The surface that the binder covers is built mostly from helices, with a few loop residues, and it displays leucines, valines and alanines alongside histidines, threonines and a tryptophan. It belongs to a type VI secretion system ImpA family N-terminal domain-containing protein from Gammaproteobacteria. Every structure and effect described here is computed, not measured.

The target sequence is: MAGNTERLLKTGGDPRALADFTALRGELNKLAHPARPDVDWVRVEQLCLALFRQNGVELQTAVDFTLARTHTVGLAGLCEGLELLAGLVCHQWRGLWPPQTHARVALLASV

The starting binder, a 92-residue minibinder, is: SDLFDLFLEEVEEMMEEYPDNDELKELAEAYGEKFKEYVDIVKKIIRKLDDDDDDDDDDDEIEELEEELKKKLREIYKLFKKILEVLAKLFS

The two are predicted to dock like this:
């Protein structure tokens, strides 16, 4: 994306109809699986980026991206993800998907 | 909270490696304190949302907690950046 400088992100609505969101949920469901299969964090990251392009940025995928970048890049990745989340929360909160306060707070609690 | 916990664990490892760096210690303690406050705010909001009472005061209180949450997240982000700057100096 051109201009990684400080500017507002293109936010998007409900991503649940997108196949990439279903695939993203499927991969991350491994975290709760009793057999603890390995998560493909590079794939998670790629799915998040694809969703940002297809749907625009929304809070669930932004949290997932932060987690994936932390696993793929380490602390620099966490910094990127936290900067994304802080921007959304501080400057774009009003229009974020999911629209329910409880859903947003639950997502932020997972960070 | 998993990401904030992971960061704190890595910072604690760095504190063991550089035990004489007071700036790192002070920043890590501040980060831990702000993280605990963030978690407390999240818990308060969740409890308010689970309350079955239809009380107009709950809406005002939730709005205040949301503003406090936004402030805390920004404070955590600033501390996180400062810790990374200190660590970068230690590695140079």

Each variant is compared with the parent sequence, meaning the best design up to that point.

Problem. The model cannot place the starting binder on the target with confidence, so Leu3, in the binder's first helix, has no known partners. What does Leu3Ile do?

Solution. The prediction is essentially unchanged, and the parent sequence stays. The binding position remains uncertain, so there are no contacts to interpret.

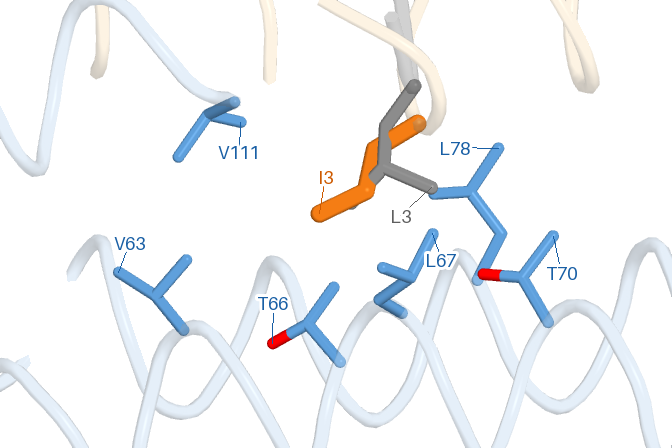
Leu3Ile near target Thr66, Leu67, Leu78 and Val111, with the old side chain in gray, the new one in orange and target residues in blue. Only one of the repeated predictions is pictured each time, with dashes for its possible hydrogen bonds; the text goes by what most predictions agree on, which may be fewer bonds.

Problem. Binder Phe4 lies in the first helix and Val39 in the second, neither with established contacts. How does Phe4Tyr + Val39Lys fare?

Solution. The modelled interface improves, and both changes are carried forward. Tyr4 grazes target Val111, while Lys39 hydrogen bonds to the backbone of target Ala109. That bond may help locate the binder, but neither change can be credited alone.

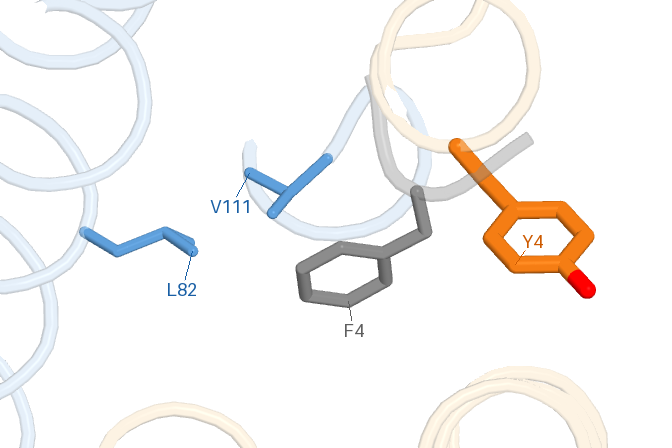
Phe4Tyr with target Leu82 and Val111.

Problem. Phe35, in the binder's second helix, rests against target Val111. What follows from Phe35Ile?

Solution. Predicted affinity decreases, and Phe35 stays. The model no longer settles on a binding position. Isoleucine is also hydrophobic, but it probably lacks the reach and broad face of the ring.

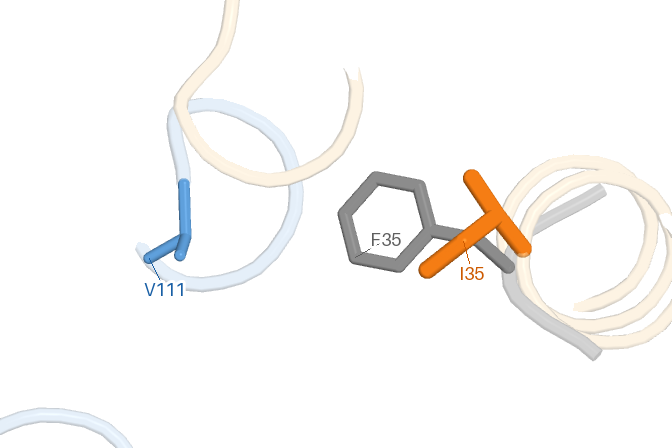
Phe35Ile with target Val111.

Problem. Lys81, in the binder's third helix, only brushes target Cys79. What is the effect of Lys81Trp?

Solution. The variant is a poorer predicted binder and is set aside. Its placement becomes uncertain. So faint an original contact explains little, though a rigid indole may be hard to accommodate here.

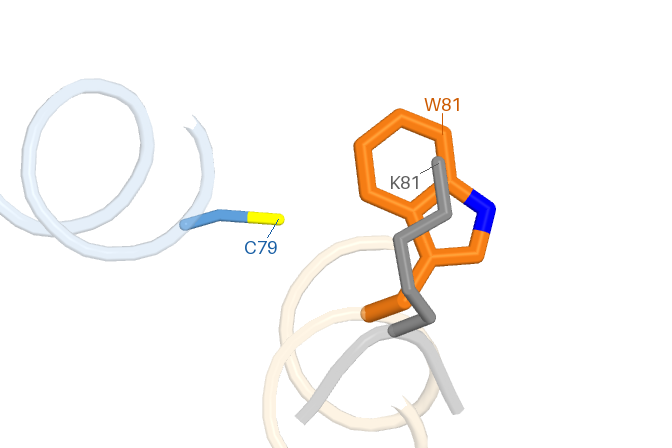
Lys81Trp with target Cys79.

Problem. In the binder's third helix, Glu66 lies against target Trp93, and Leu69 against target Leu108. What happens with Glu66Leu + Leu69Tyr?

Solution. The modelled interface deteriorates, and neither change is kept. Again no reliable arrangement emerges. Tyrosine might crowd Leu108, or leucine might fit Trp93 badly, and the pair cannot tell us which.

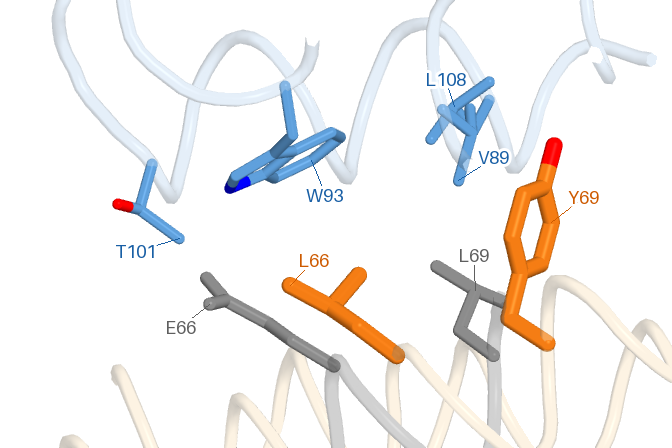
Glu66Leu + Leu69Tyr with target Val89, Trp93, Thr101 and Leu108.

Problem. Binder Glu66 still sits against target Trp93. What about Glu66Met on its own?

Solution. This change is expected to enhance affinity, and it joins the parent sequence. Met66 meets the same tryptophan. A flexible, uncharged chain with a polarizable sulfur likely suits the aromatic ring better than a carboxylate does.

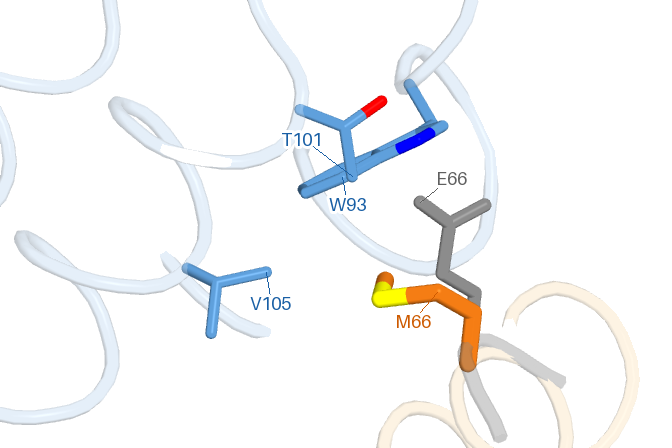
Glu66Met with target Trp93, Thr101 and Val105.

Problem. Tyr38, in the binder's second helix, both leans on target Leu108 and hydrogen bonds to its backbone. How does Tyr38Asn compare?

Solution. It is less likely to bind, by the model, so Tyr38 remains. Asn38 makes no consistent contact, and binder Tyr77 loses its packing against target Leu82. Asparagine can form hydrogen bonds, but it appears too short to replace either function of the tyrosine.

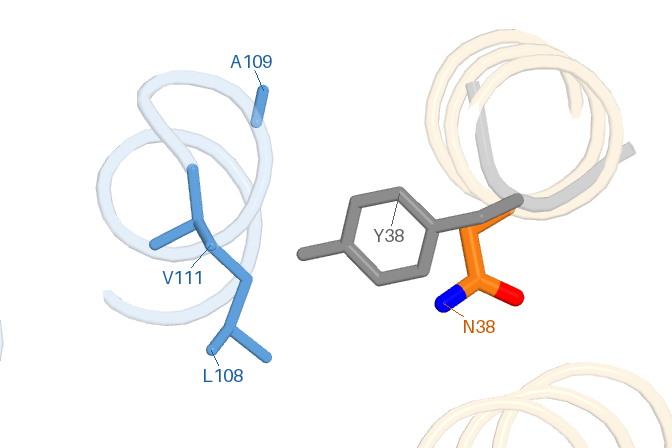
Tyr38Asn with target Leu108, Ala109 and Val111.

Problem. Further along that helix, binder Ile46 contacts target Val105. What comes of Ile46Leu?

Solution. Predicted affinity increases greatly, and Leu46 is adopted. It reaches target His102 and Ala106 as well as Val105. Its neighbors engage too: binder Val42 meets target Leu108, Leu49 meets Val105, and Asp50 hydrogen bonds to His102. Leucine branches one carbon further from the backbone than isoleucine, which plausibly lets this whole stretch of helix seat more closely.

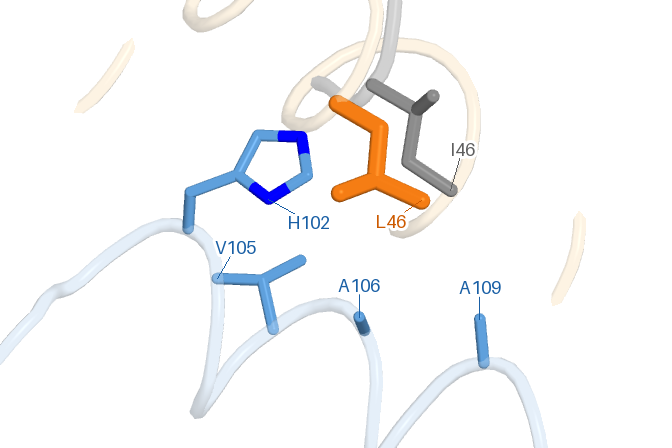
Ile46Leu with target His102, Val105, Ala106 and Ala109.

Problem. Binder Leu3 now nestles among target Thr66, Leu67, Leu78 and Val111, while binder Leu73, in the third helix, covers target Ala86 and Val89. What does Leu3Ile + Leu73Phe do?

Solution. The modelled interface deteriorates sharply, and both leucines stay. Ile3 loses target Leu78, while Phe73 adds target Leu85. Elsewhere, binder Val42 parts from Leu108, Leu46 from His102, and Tyr77 from Cys79. These scattered losses suggest a shifted binder, although this variant cannot divide the blame.

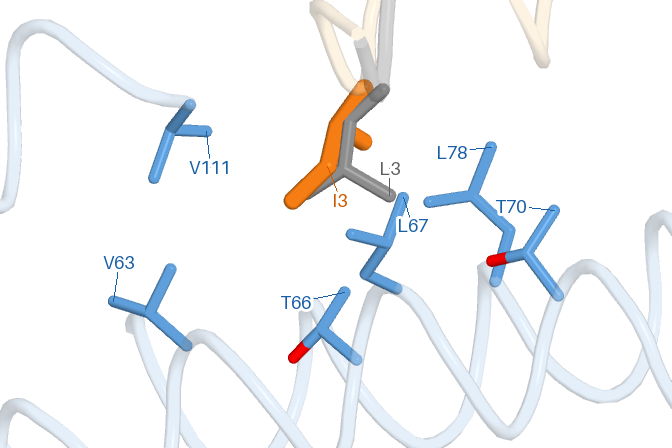
Leu3Ile with target Val63, Thr66, Leu67, Thr70, Leu78 and Val111.

Problem. Phe7, in the binder's first helix, presses on target Leu78, and binder Asp50 hydrogen bonds to target His102. What is the result of Phe7Asp + Asp50Asn?

Solution. The variant is a far poorer predicted binder and is dropped. Asn50 keeps the hydrogen bond, but Asp7 finds no lasting partner. The first helix rearranges: binder Leu3 leaves target Thr66, Leu67 and Val111, while binder Tyr4 and Leu6 meet Leu67 and Met14 meets Leu75. A charge replacing a ring beside a leucine is the likelier cause, though neither change is tested alone.

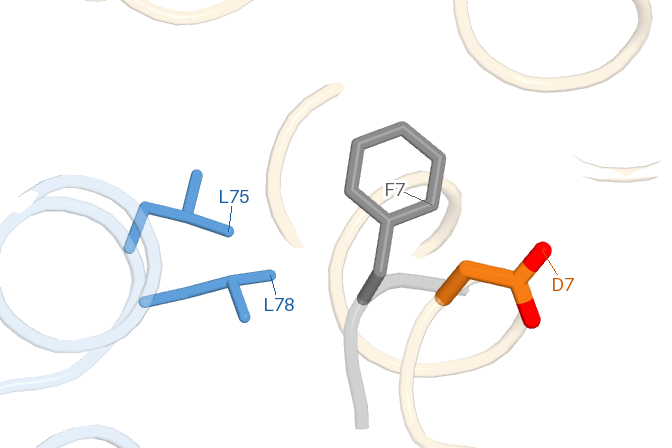
Phe7Asp with target Leu75 and Leu78.

Problem. Lys70, in the binder's third helix, lies across target Val89 and Cys90. How does Lys70Gln fare?

Solution. Predicted affinity holds about steady, and the parent sequence keeps Lys70. Gln70 retains both partners and adds a hydrogen bond to the Val89 backbone. The positive charge seems dispensable, and the added bond brings no evident gain.

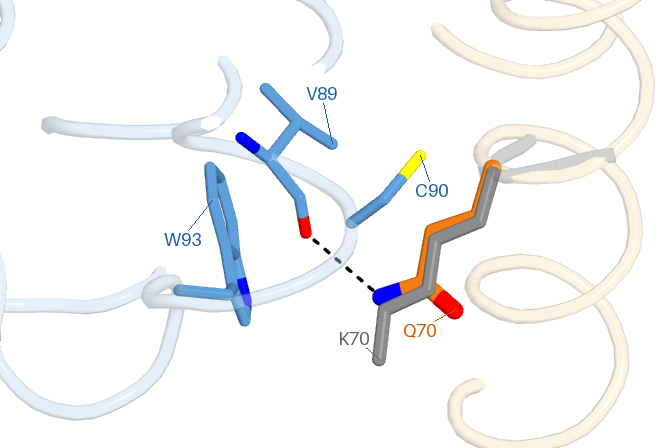
Lys70Gln with target Val89, Cys90 and Trp93.

Problem. Binder Met66 rests on target Trp93. What happens if Met66Glu restores the original residue in the present parent sequence?

Solution. The change is expected to reduce affinity, so methionine stays. Glu66 touches Trp93 and even hydrogen bonds to it, but the contacts of binder Val42 with Leu108, Leu49 with Val105, and Asp50 with His102 disappear. The bond probably fails to repay the cost of shielding a charge from water and unsettling the second helix.

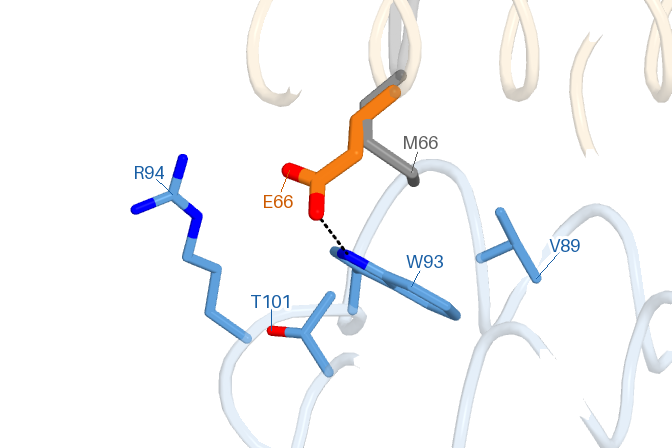
Met66Glu with target Val89, Trp93, Arg94 and Thr101.

Problem. Ser1, at the binder's nonhelical tip, lightly touches target Ser110 and Val111. What does Ser1Leu bring?

Solution. The variant is less likely to bind, by the model, and Ser1 is retained. Leu1 only skims target His71 and Ser110. Such slight contacts do not explain the result, though the added hydrophobic surface seems to find no place to bury itself.

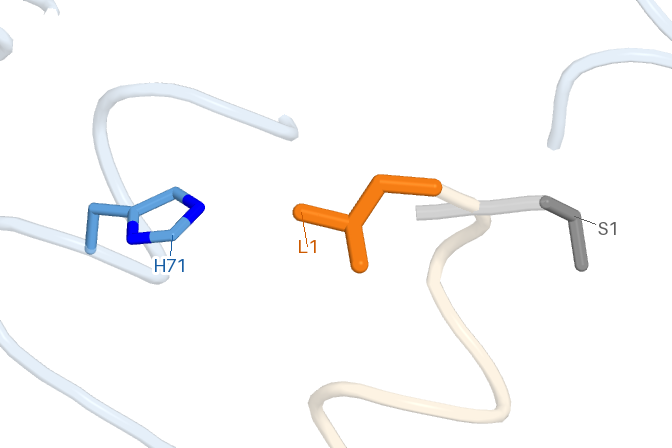
Ser1Leu with target His71, the old binder laid onto the new pose.

Problem. Next door, in the first helix, binder Asp2 has only glancing contact with target Leu67 and Ser110. What is the effect of Asp2Arg?

Solution. The variant is a better predicted binder and becomes the parent sequence. Arg2 packs against target Leu31 and Leu67. No salt bridge appears, so the likely benefit is length: arginine can lay its carbon chain on leucines while its charged end stays in water.

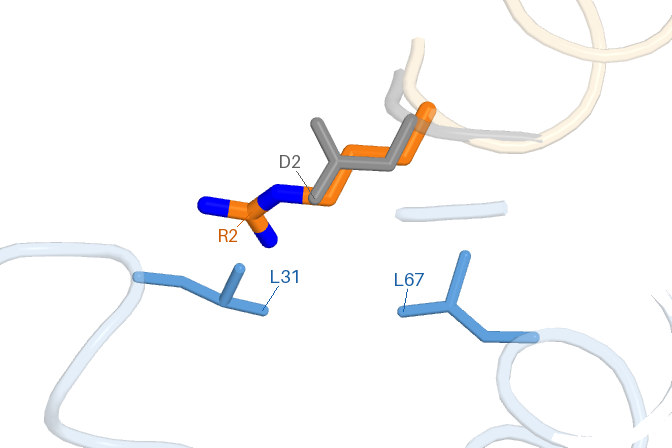
Asp2Arg with target Leu31 and Leu67.

Problem. Binder Leu73 continues to cover target Ala86 and Val89. What does Leu73Phe do by itself?

Solution. Predicted affinity decreases steeply, and Leu73 stays. Phe73 keeps both partners and adds Leu85, as it did before, so touching more of the target is no assurance of a better fit. The ring may be too bulky for this space. This change could also account for much of the earlier loss when it is paired with Leu3Ile.

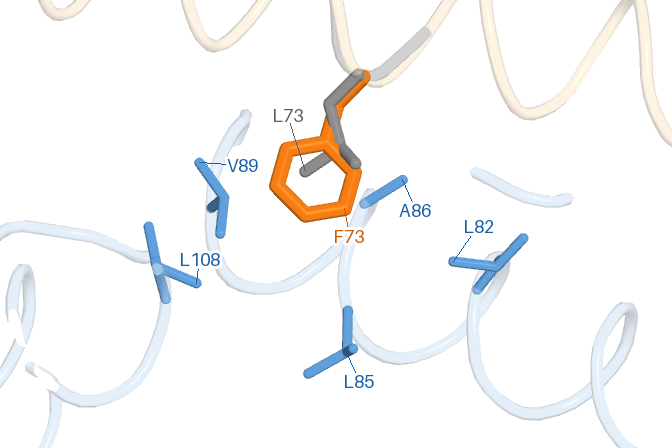
Leu73Phe with target Leu82, Leu85, Ala86, Val89 and Leu108.

Problem. Binder Lys70 still spans target Val89 and Cys90. How does Lys70Glu compare?

Solution. The modelled interface deteriorates greatly, and the change is rejected. Glu70 keeps the local packing, and binder Leu84 gains target Ala76, but binder Val42, Leu49 and Asp50 lose their respective contacts with Leu108, Val105 and His102. Since the similarly sized glutamine is tolerated, the negative charge is the probable cause.

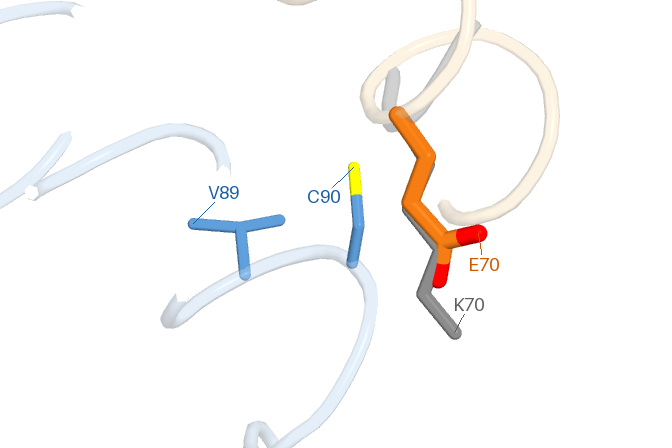
Lys70Glu with target Val89 and Cys90.

The best design overall carries Asp2Arg + Phe4Tyr + Val39Lys + Ile46Leu + Glu66Met. It is a far better predicted binder than the starting sequence, and the model places it with confidence, although Tyr4 and Lys39 are not among its final contacts.

Its sequence is: SRLYDLFLEEVEEMMEEYPDNDELKELAEAYGEKFKEYKDIVKKILRKLDDDDDDDDDDDEIEELMEELKKKLREIYKLFKKILEVLAKLFS

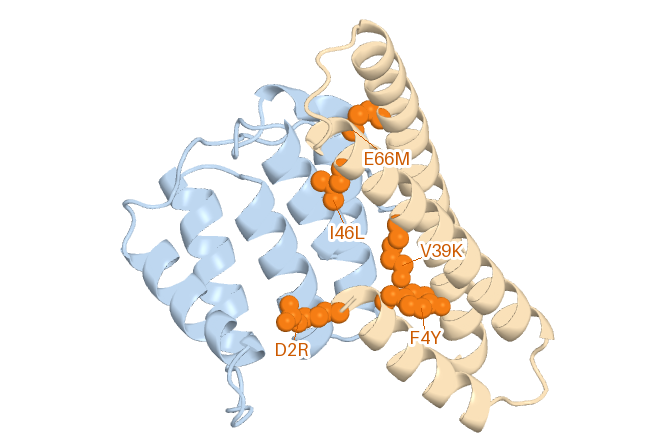
The whole final complex, with the target in pale blue, the binder in pale orange and side chains that differ from the start as orange spheres.

For this target, the predictions favor a largely hydrophobic face spread over three binder helices. On the first, they favor a long side chain at position 2 against target Leu31 and Leu67, with Leu3 and Phe7 kept against Leu78. On the second, they favor aromatic residues at 35 and 38 for target Val111 and Leu108, and especially leucine at 46 against His102, Val105 and Ala106, supported by binder Val42, Leu49 and the Asp50 hydrogen bond. On the third, they favor methionine at 66 beside target Trp93, lysine or glutamine at 70, and leucine at 73. Binder Tyr77, Phe80 and Leu84 cover the patch around target Cys79, though no variant tests them.

The predictions disfavor glutamate at binder positions 66 and 70, smaller replacements for the rings at 35 and 38, probably aspartate at 7, and added hydrophobic bulk at 1, 73 and 81. Throughout, a side chain that lets its neighbors seat well counts for more in the model than an extra contact or hydrogen bond of its own.